# A minibinder for a streptococcal LytTR-type protein

The target is an HTH LytTR-type domain-containing protein from Streptococcus, or possibly one domain of it. Its site is a set of strands and loops where aromatic and aliphatic side chains lie among acidic ones.

Target sequence: MQLDIKTVVKKIAFDILILQKERVSVKLKLEKIKNGDEEVIIRYKKMNSTIEEIVNLTSRQKEKLLAKGEKGNTFLWLDDILYCERVDGLVFAYTKNKVYQIFHSLRDLEASYYRLGYVRCSKSMIVNIYKIHYFNSEPYGRIRATMENKEEIIISRKYANRIRTILQERGQDEE

Starting binder, a helical protein of 64 residues: DIRARIERIPNPHLREVARLAFGYGLRPALRPFERFFGRPPNDDELAEILAFVDARLERQRARQ

A model of the two together, with the target as the first chain:
């Protein structure tokens, strides 16, 4: 359920190549190790939005939430969560195949993890925008978002313009 | 016993729905059902979910 680091590096390299129009190129170095912890090293002269995106991506893979599991408390990787919903006074996190109670409010999730893609999408829901594959317009100013597991969620009118802007800046397709 | 029954459910989405029904009650199970299957449960499916909700209530009485 964790992302392959190879997939992460490919996405980063592609984004760098697309954004670069100057004579300066960014080198990609891959090193396979036998032992020790895997790492990403960024050498930069000035912080920019591309580097911030790489930092946020690696942070998503390291951040966890306390959740209630089958046999006691456990931790969920933030990058495994598709969306969270408040139901009957409890907040549930939805992963690809499982649902866990978590202990954050939706407000706390947004405040703590907005930089990691956690964006309010309705009164009762917060979505991980990095898990949206594509989106379509719906009647009454809403958006139908299709998640990576093909599940669909509805983004209500109040939140739709902000989320549409974020998704378009990331290059997500509108159908 | 109920937990063993849940673990034997072949479909992982139905297994998760059953776990939520037994662990949290009806509404926390219905929302995931609709999101996993794209529709609400039919009458037979709802009866299955309610059986796990009933088992939850029986467990709670037995702990008193």
């Amino acid at each position: 359920m964790q992302l392959d680091i190879k997939t992460v590096v490919k996405k980063i390299a592609f984004d760098i190549l697309i954004l670069q129009k100057e004579r300066v190129s960014v080198k990609l170095k891959l090193e396979k190790i036998k032992n020790g912890d895997e790492e990403v090293i960024i050498r930069y002269k000035k912080m920019n939005s591309t580097i911030e995106e790489i930092v946020n991506l690696t942070s998503r893979q390291k951040e966890k939430l306390l959740a209630k599991g089958e046999k006691g408390n456990t931790f969920l990787w933030l990058d495994d969560i598709l969306y969270c919903e408040r139901v009957d006074g409890l907040v549930f996190a939805y992963t690809k195949n499982k649902v866990y109670q978590i202990f954050h409010s939706l407000r706390d999730l947004e405040a703590s993890y907005y930089r990691l893609g956690y964006v309010r999408c309705s009164k009762s829901m917060i979505v991980n925008i990095y898990k949206i594959h594509y989106f379509n317009s719906e009647p009454y100013g809403r958006i139908r978002a299709t998640m990576e597991n093909k599940e669909e969620i509805i983004i209500s009118r109040k939140y739709a313009n902000r989320i549409r802007t974020i998704l378009q800046e990331r290059g997500q397709d509108e159908e | 016993d109920i937990r063993a029954r849940i673990e034997r459910i072949p479909n992982p989405h139905l297994r998760e729905v059953a776990r939520l029904a037994f662990g949290y009650g009806l509404r926390p199970a219905l929302r995931p059902f609709e999101r996993f299957f794209g529709r609400p449960p039919n009458d037979d499916e709802l009866a299955e979910i309610l059986a796990f909700v009933d088992a939850r209530l029986e467990r709670q009485r037995a702990r008193q």

All structures and outcomes here are computed rather than measured. Each variant is made from, and compared with, the best design so far, and its substitutions carry forward only where stated.

## Helices 2 and 3 against the site

Q: How does R35W+D54A compare with the starting design?

A: It ranks lower. Binder Arg35, on helix 3, originally pairs with target Glu85 and rests against Tyr83 and Met125, while binder Asp54, on helix 4, has no lasting contact. Losing the salt bridge may matter, but the variant cannot be placed reliably.

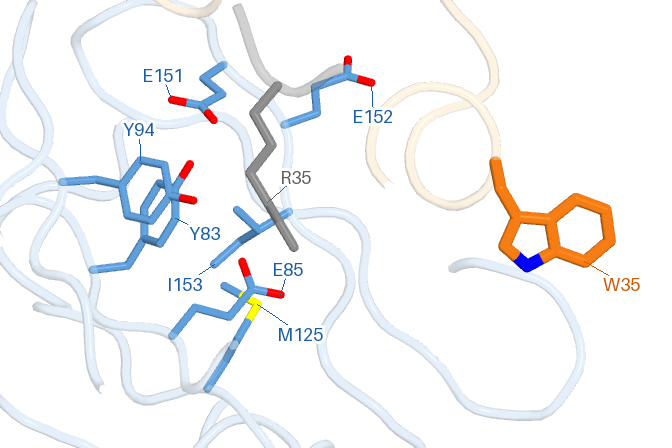
R35W overlaid on the earlier pose near target Tyr83, Glu85 and Met125, with the old side chain gray, the new one orange and target residues blue. In every panel, a dashed line is a polar contact in that particular model; the text goes by what most predictions agree on, which may be fewer bonds.

Q: What does H13Y+P32L do?

A: It is predicted to diminish binding, and its position becomes uncertain. Binder His13 hydrogen-bonds to target Asn97, and binder Pro32 sits against target Tyr94 and Val99. Larger side chains may fit these spots poorly.

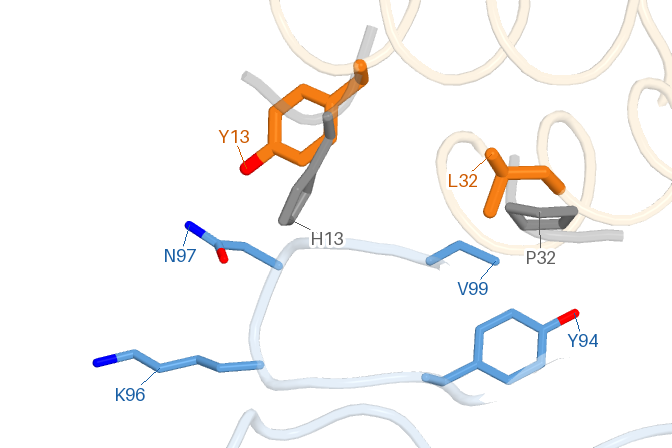
H13Y+P32L with target Tyr94, Asn97 and Val99.

Q: How does E16R+F22L fare?

A: Predicted affinity falls sharply, with no dependable placement. Binder Glu16 lies along target Lys98 and hydrogen-bonds to the Val99 backbone. Arginine would put a positive charge beside that lysine, although changing binder Phe22, which lacks steady contact, could also contribute.

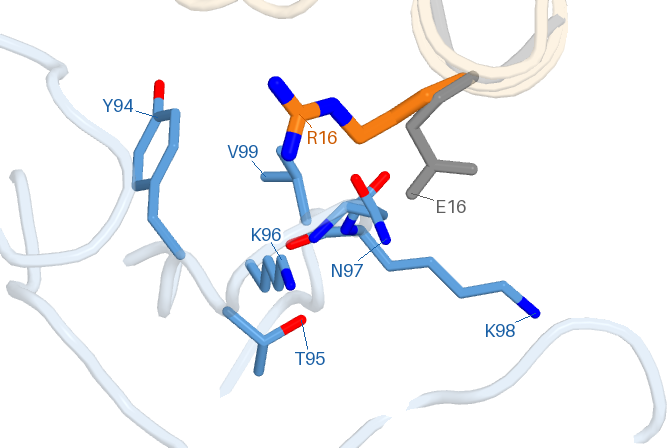
E16R overlaid on the earlier pose near target Lys98 and Val99.

## Along helix 3

Q: What follows from R31P+F36Q?

A: The modelled interface deteriorates greatly and becomes ill defined. Binder Arg31 pairs with target Glu85 and contacts Val87, while binder Phe36 grazes target Lys96, Asn97 and Val99. Proline removes the charge and may distort the helix, and glutamine gives up a nonpolar ring.

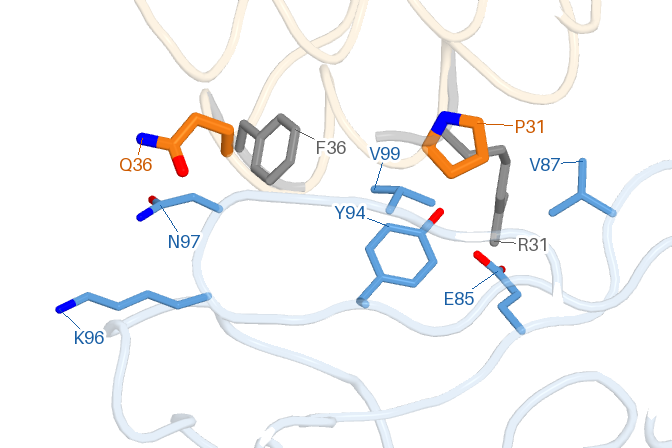
R31P+F36Q overlaid on the earlier pose near target Glu85, Val87 and Asn97.

Q: Where does R27L+F36L rank?

A: It ranks lower, without a clear binding position. Leucine cannot reproduce the salt bridge from binder Arg27 to target Asp88, a plausible cost that cannot be separated from the loss of the binder's Phe36 ring.

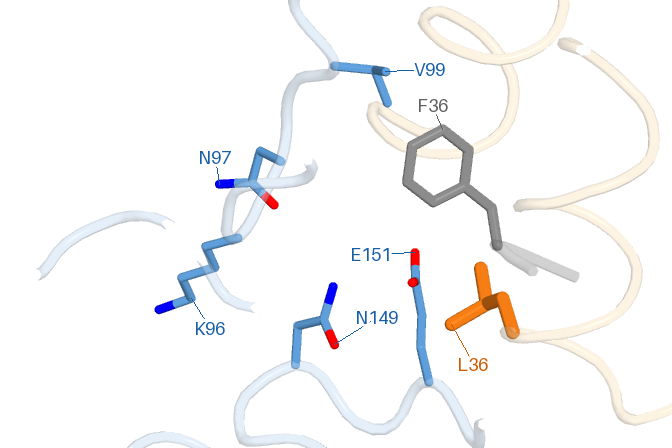
F36L with target Lys96, Asn97 and Val99.

Q: What is the effect of E16D+P28I?

A: The variant is predicted to bind far more weakly, and its placement is unreliable. Aspartate keeps the charge but may fall short of the target's Val99 backbone. Isoleucine may crowd target Phe92, where the binder's compact Pro28 sits.

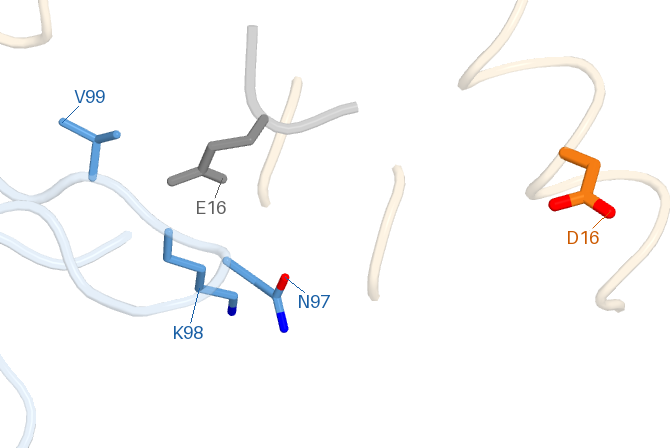
E16D overlaid on the earlier pose near target Lys98 and Val99.

Q: How does P32A+R35W fare?

A: It ranks far higher and becomes the best design so far. Binder Trp35 gives up the salt bridge to target Glu85, but lies against Leu82, Tyr83, Tyr94, Asn149 and Glu151 and hydrogen-bonds to the Thr95 backbone. Binder Ala32 only brushes target Tyr94 and Val99, and binder Phe36 gains contact with target Lys98.

Since R35W ranks lower alongside D54A, context matters. Alanine may let helix 3 accommodate the large ring, or D54A may carry its own cost.

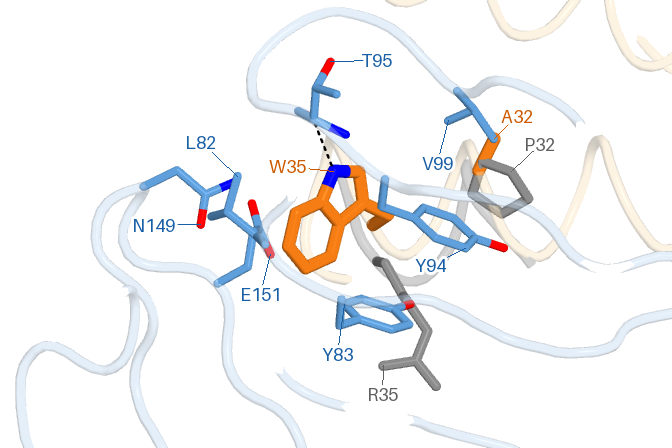
P32A+R35W with target Tyr83, Tyr94, Thr95 and Val99.

Q: What does R31Y+W35A do to this design?

A: Predicted affinity falls steeply, and the binder sits differently. Its Tyr31 meets target Asp88 instead of Glu85 and Val87, while its Ala35 holds none of tryptophan's contacts. Two anchors appear to be lost together.

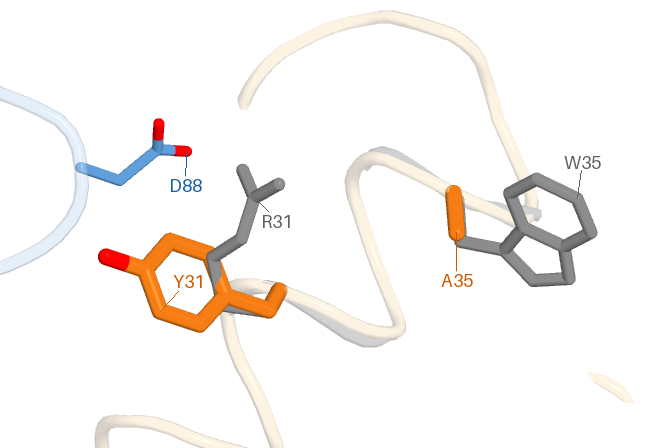
R31Y+W35A near target Asp88, with the old binder overlaid on the new pose.

Q: How does E16Y+W35R compare?

A: It ranks far lower and has no settled position. Restoring arginine removes the ring that meets target Tyr83 and Tyr94, while tyrosine removes the negative charge beside target Lys98. Either could be responsible.

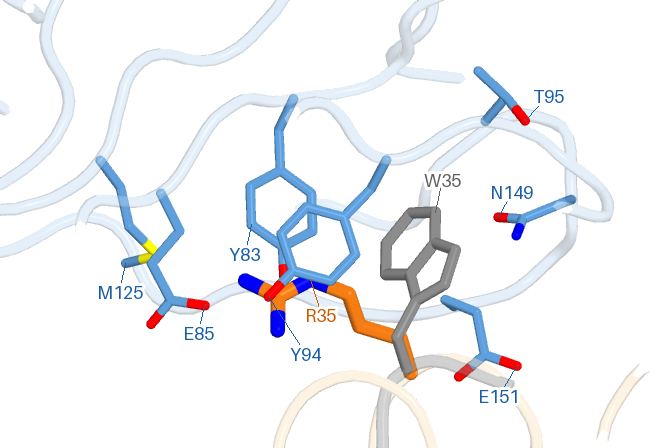
W35R overlaid on the earlier pose near target Tyr83, Glu85 and Tyr94.

Q: What happens with R27Y+R31H?

A: The modelled interface deteriorates severely, leaving the placement uncertain. The binder's two arginines pair with target Asp88 and Glu85, and neither tyrosine nor a mostly neutral histidine is likely to replace that attraction.

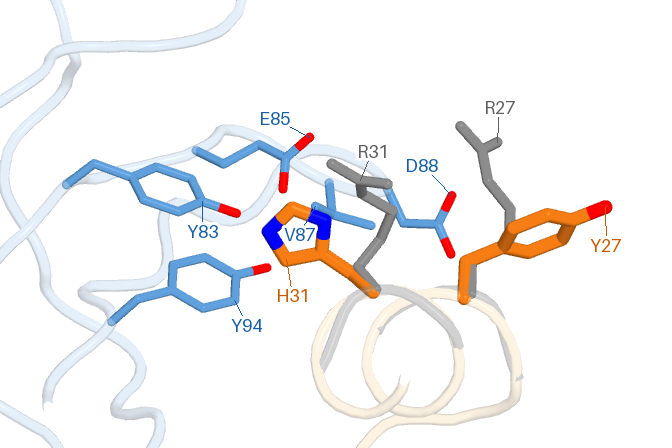
R27Y+R31H overlaid on the earlier pose near target Glu85 and Asp88.

Q: And with R31Y+E34D?

A: It is predicted to bind much more weakly, in no clear orientation. Binder Glu34 only skims target Glu151, so losing the bridge from binder Arg31 to target Glu85 seems the likelier cause, though neither substitution is tested alone.

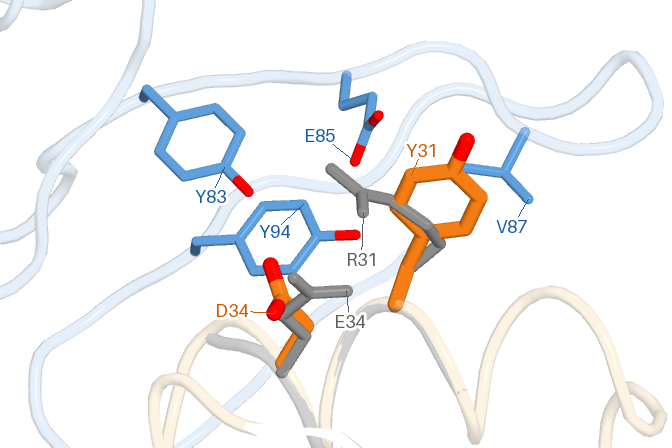
R31Y+E34D overlaid on the earlier pose near target Glu85 and Val87.

## Helix 2 and its neighbours

Q: Where does Y24F+R27Y rank?

A: It ranks far lower and cannot be positioned with confidence. Binder Tyr24 nestles against target Leu90, Phe92 and Gln101, hydrogen-bonding to the last. Phenylalanine keeps the ring but lacks the hydroxyl, and R27Y removes the charge facing target Asp88, so both losses may count.

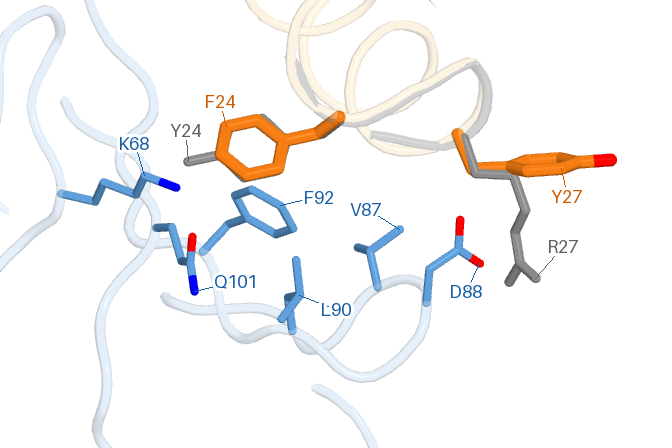
Y24F+R27Y overlaid on the earlier pose near target Asp88, Phe92 and Gln101.

Q: What is the effect of E16F+L20V?

A: It is predicted to diminish binding greatly, and no reliable arrangement emerges. Binder Glu16 and Leu20 both engage target Val99. A phenylalanine side chain cannot hydrogen-bond to its backbone, and the shorter valine may not reach its side chain.

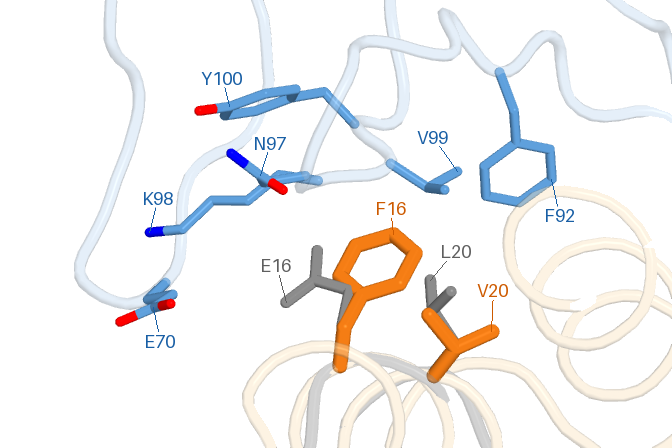
E16F+L20V overlaid on the earlier pose near target Lys98 and Val99.

Q: How does R19Y+W35T fare?

A: Predicted affinity falls, and the binder shifts. Neither new residue keeps a steady hold on the target. The decline probably reflects losing the salt bridge from binder Arg19 to target Glu70, the broad contact of binder Trp35, or both.

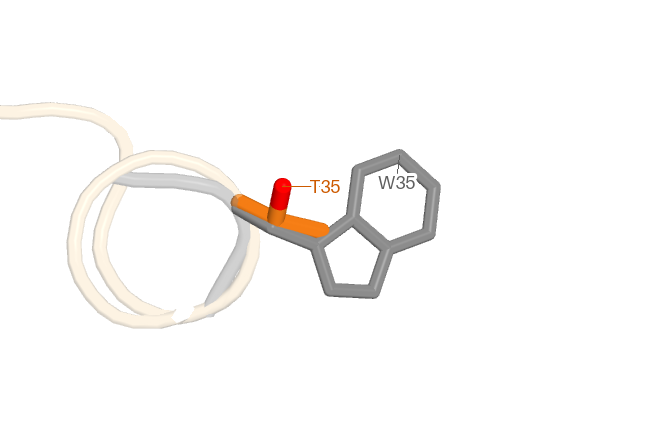
W35T with the old binder overlaid on the new pose and no target residue near enough to draw.

## Around the target's glutamates

Q: What follows from R19N+R31H?

A: The variant ranks far lower. Binder Asn19 hydrogen-bonds to target Glu70, and binder His31 hydrogen-bonds to target Glu85 while still touching Val87. Those partners remain but both salt bridges go, suggesting that at least one of these positions needs a positive charge.

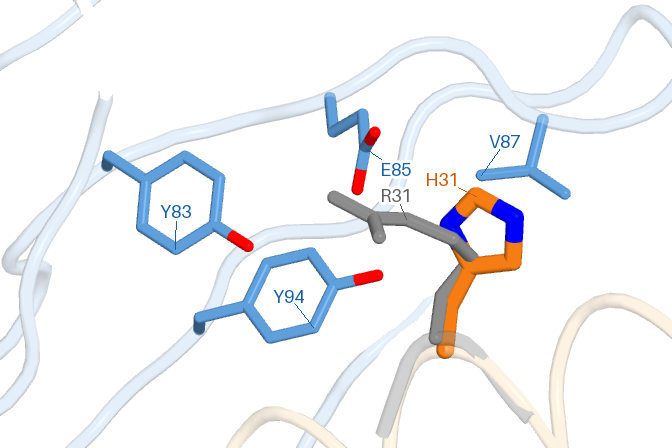
R31H with target Tyr83, Glu85 and Val87.

Q: What does E34R+W35H do?

A: The modelled interface improves, making this the best design so far. Binder Arg34 forms a salt bridge with target Glu151, where glutamate offers only a glancing contact between like charges. Binder His35 loses contact with target Leu82 but keeps Tyr83, Tyr94 and the Thr95 backbone bond, and adds hydrogen bonds to Tyr83 and Asn149.

Binder Arg31 now also reaches target Tyr83, Tyr94 and Glu151. Better charge matching and a smaller, more polar ring may both help.

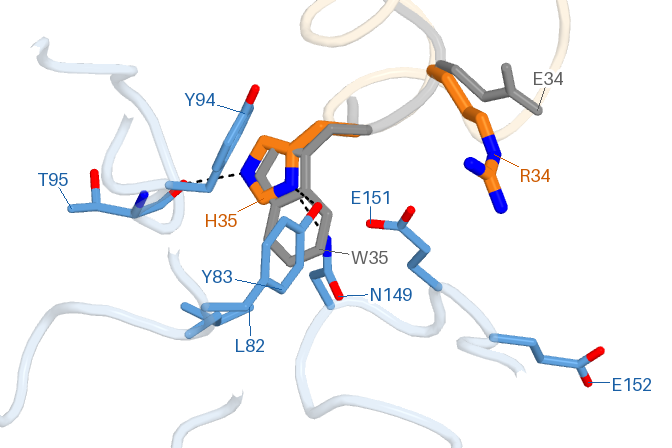
E34R+W35H with target Tyr83, Tyr94, Asn149 and Glu151.

Q: How does Y24A+R31M compare with that design?

A: It is predicted to bind more weakly, in a different orientation. Binder Ala24 loses tyrosine's hold on target Leu90, Phe92 and Gln101. Binder Met31, long but uncharged, touches target Asp88 instead of pairing with Glu85 and Glu151. Either loss could move the binder.

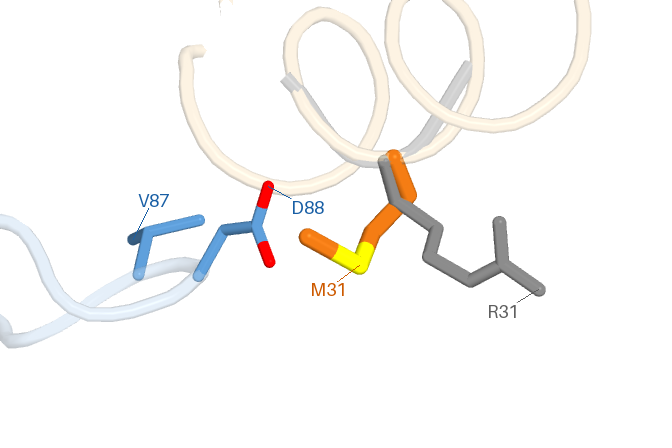
R31M near target Val87 and Asp88, with the old binder overlaid on the new pose.

Q: What happens with E16W+P28D?

A: Predicted affinity falls a long way, and the placement is doubtful. Binder Pro28 rests on target Val87 and Phe92, a nonpolar patch likely to disfavor aspartate. Tryptophan also removes the binder's acidic group beside target Lys98.

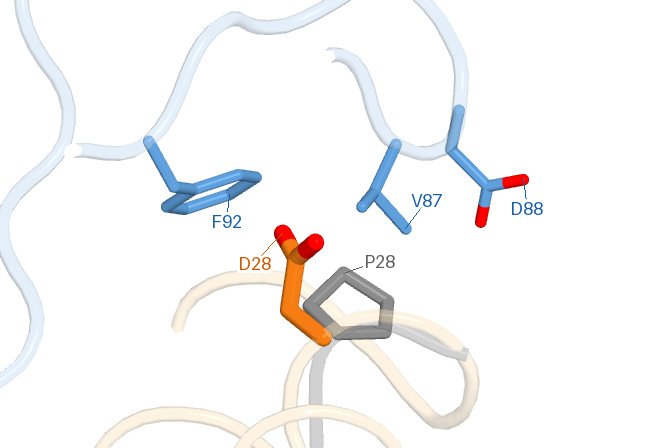
P28D overlaid on the earlier pose near target Val87, Asp88 and Phe92.

Q: Where does R31K+R34K rank?

A: It ranks about level and is not carried forward. Binder Lys31 keeps the salt bridge to target Glu85, while binder Lys34 only grazes target Glu151. Binder His35 trades its hydrogen bonds with target Asn149 for one with Glu151. Retained charge and this rearrangement may offset the lost contacts.

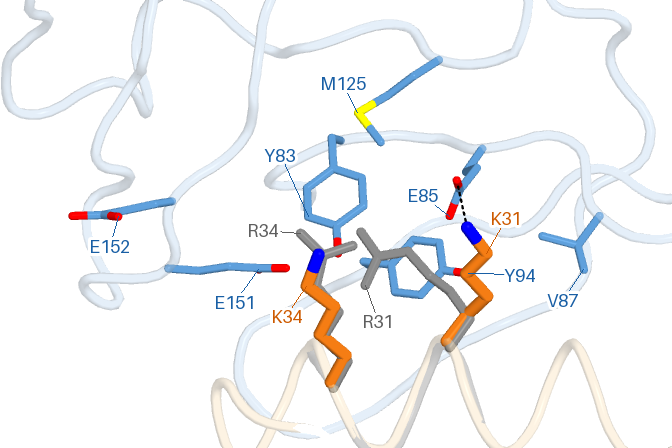
R31K+R34K with target Glu85, Val87 and Glu151.

## The whole interface

The overall best design carries P32A+E34R+R35H relative to the start. It ranks far higher than the starting design, and its interface is predicted with confidence.

Final sequence: DIRARIERIPNPHLREVARLAFGYGLRPALRAFRHFFGRPPNDDELAEILAFVDARLERQRARQ

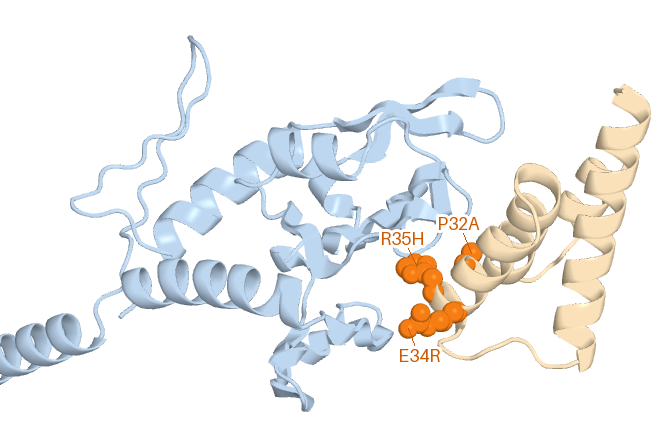
The final complex, with the target pale blue, the binder pale orange and side chains that differ from the start as orange spheres.

The predictions favor positive charges facing the target's acids: binder Arg19 at target Glu70, Arg27 at Asp88, Arg31 at Glu85 and Glu151, and Arg34 at Glu151. Lysines are tolerated at binder positions 31 and 34. At position 35 they favor a hydrogen-bonding ring against target Tyr83 and Tyr94, either tryptophan or histidine (the latter alongside Arg34), in both cases with alanine at position 32.

They also favor keeping binder Glu16 and Leu20 by target Val99, binder Tyr24 by target Phe92 and Gln101, and compact binder Pro28 on the nonpolar patch. Changes to avoid appear to be neutral residues at binder positions 19, 27 or 31, replacements for Glu16, a small side chain at 35, and bulk or charge at 28. Because every variant changes two residues, these preferences for individual positions remain inferences.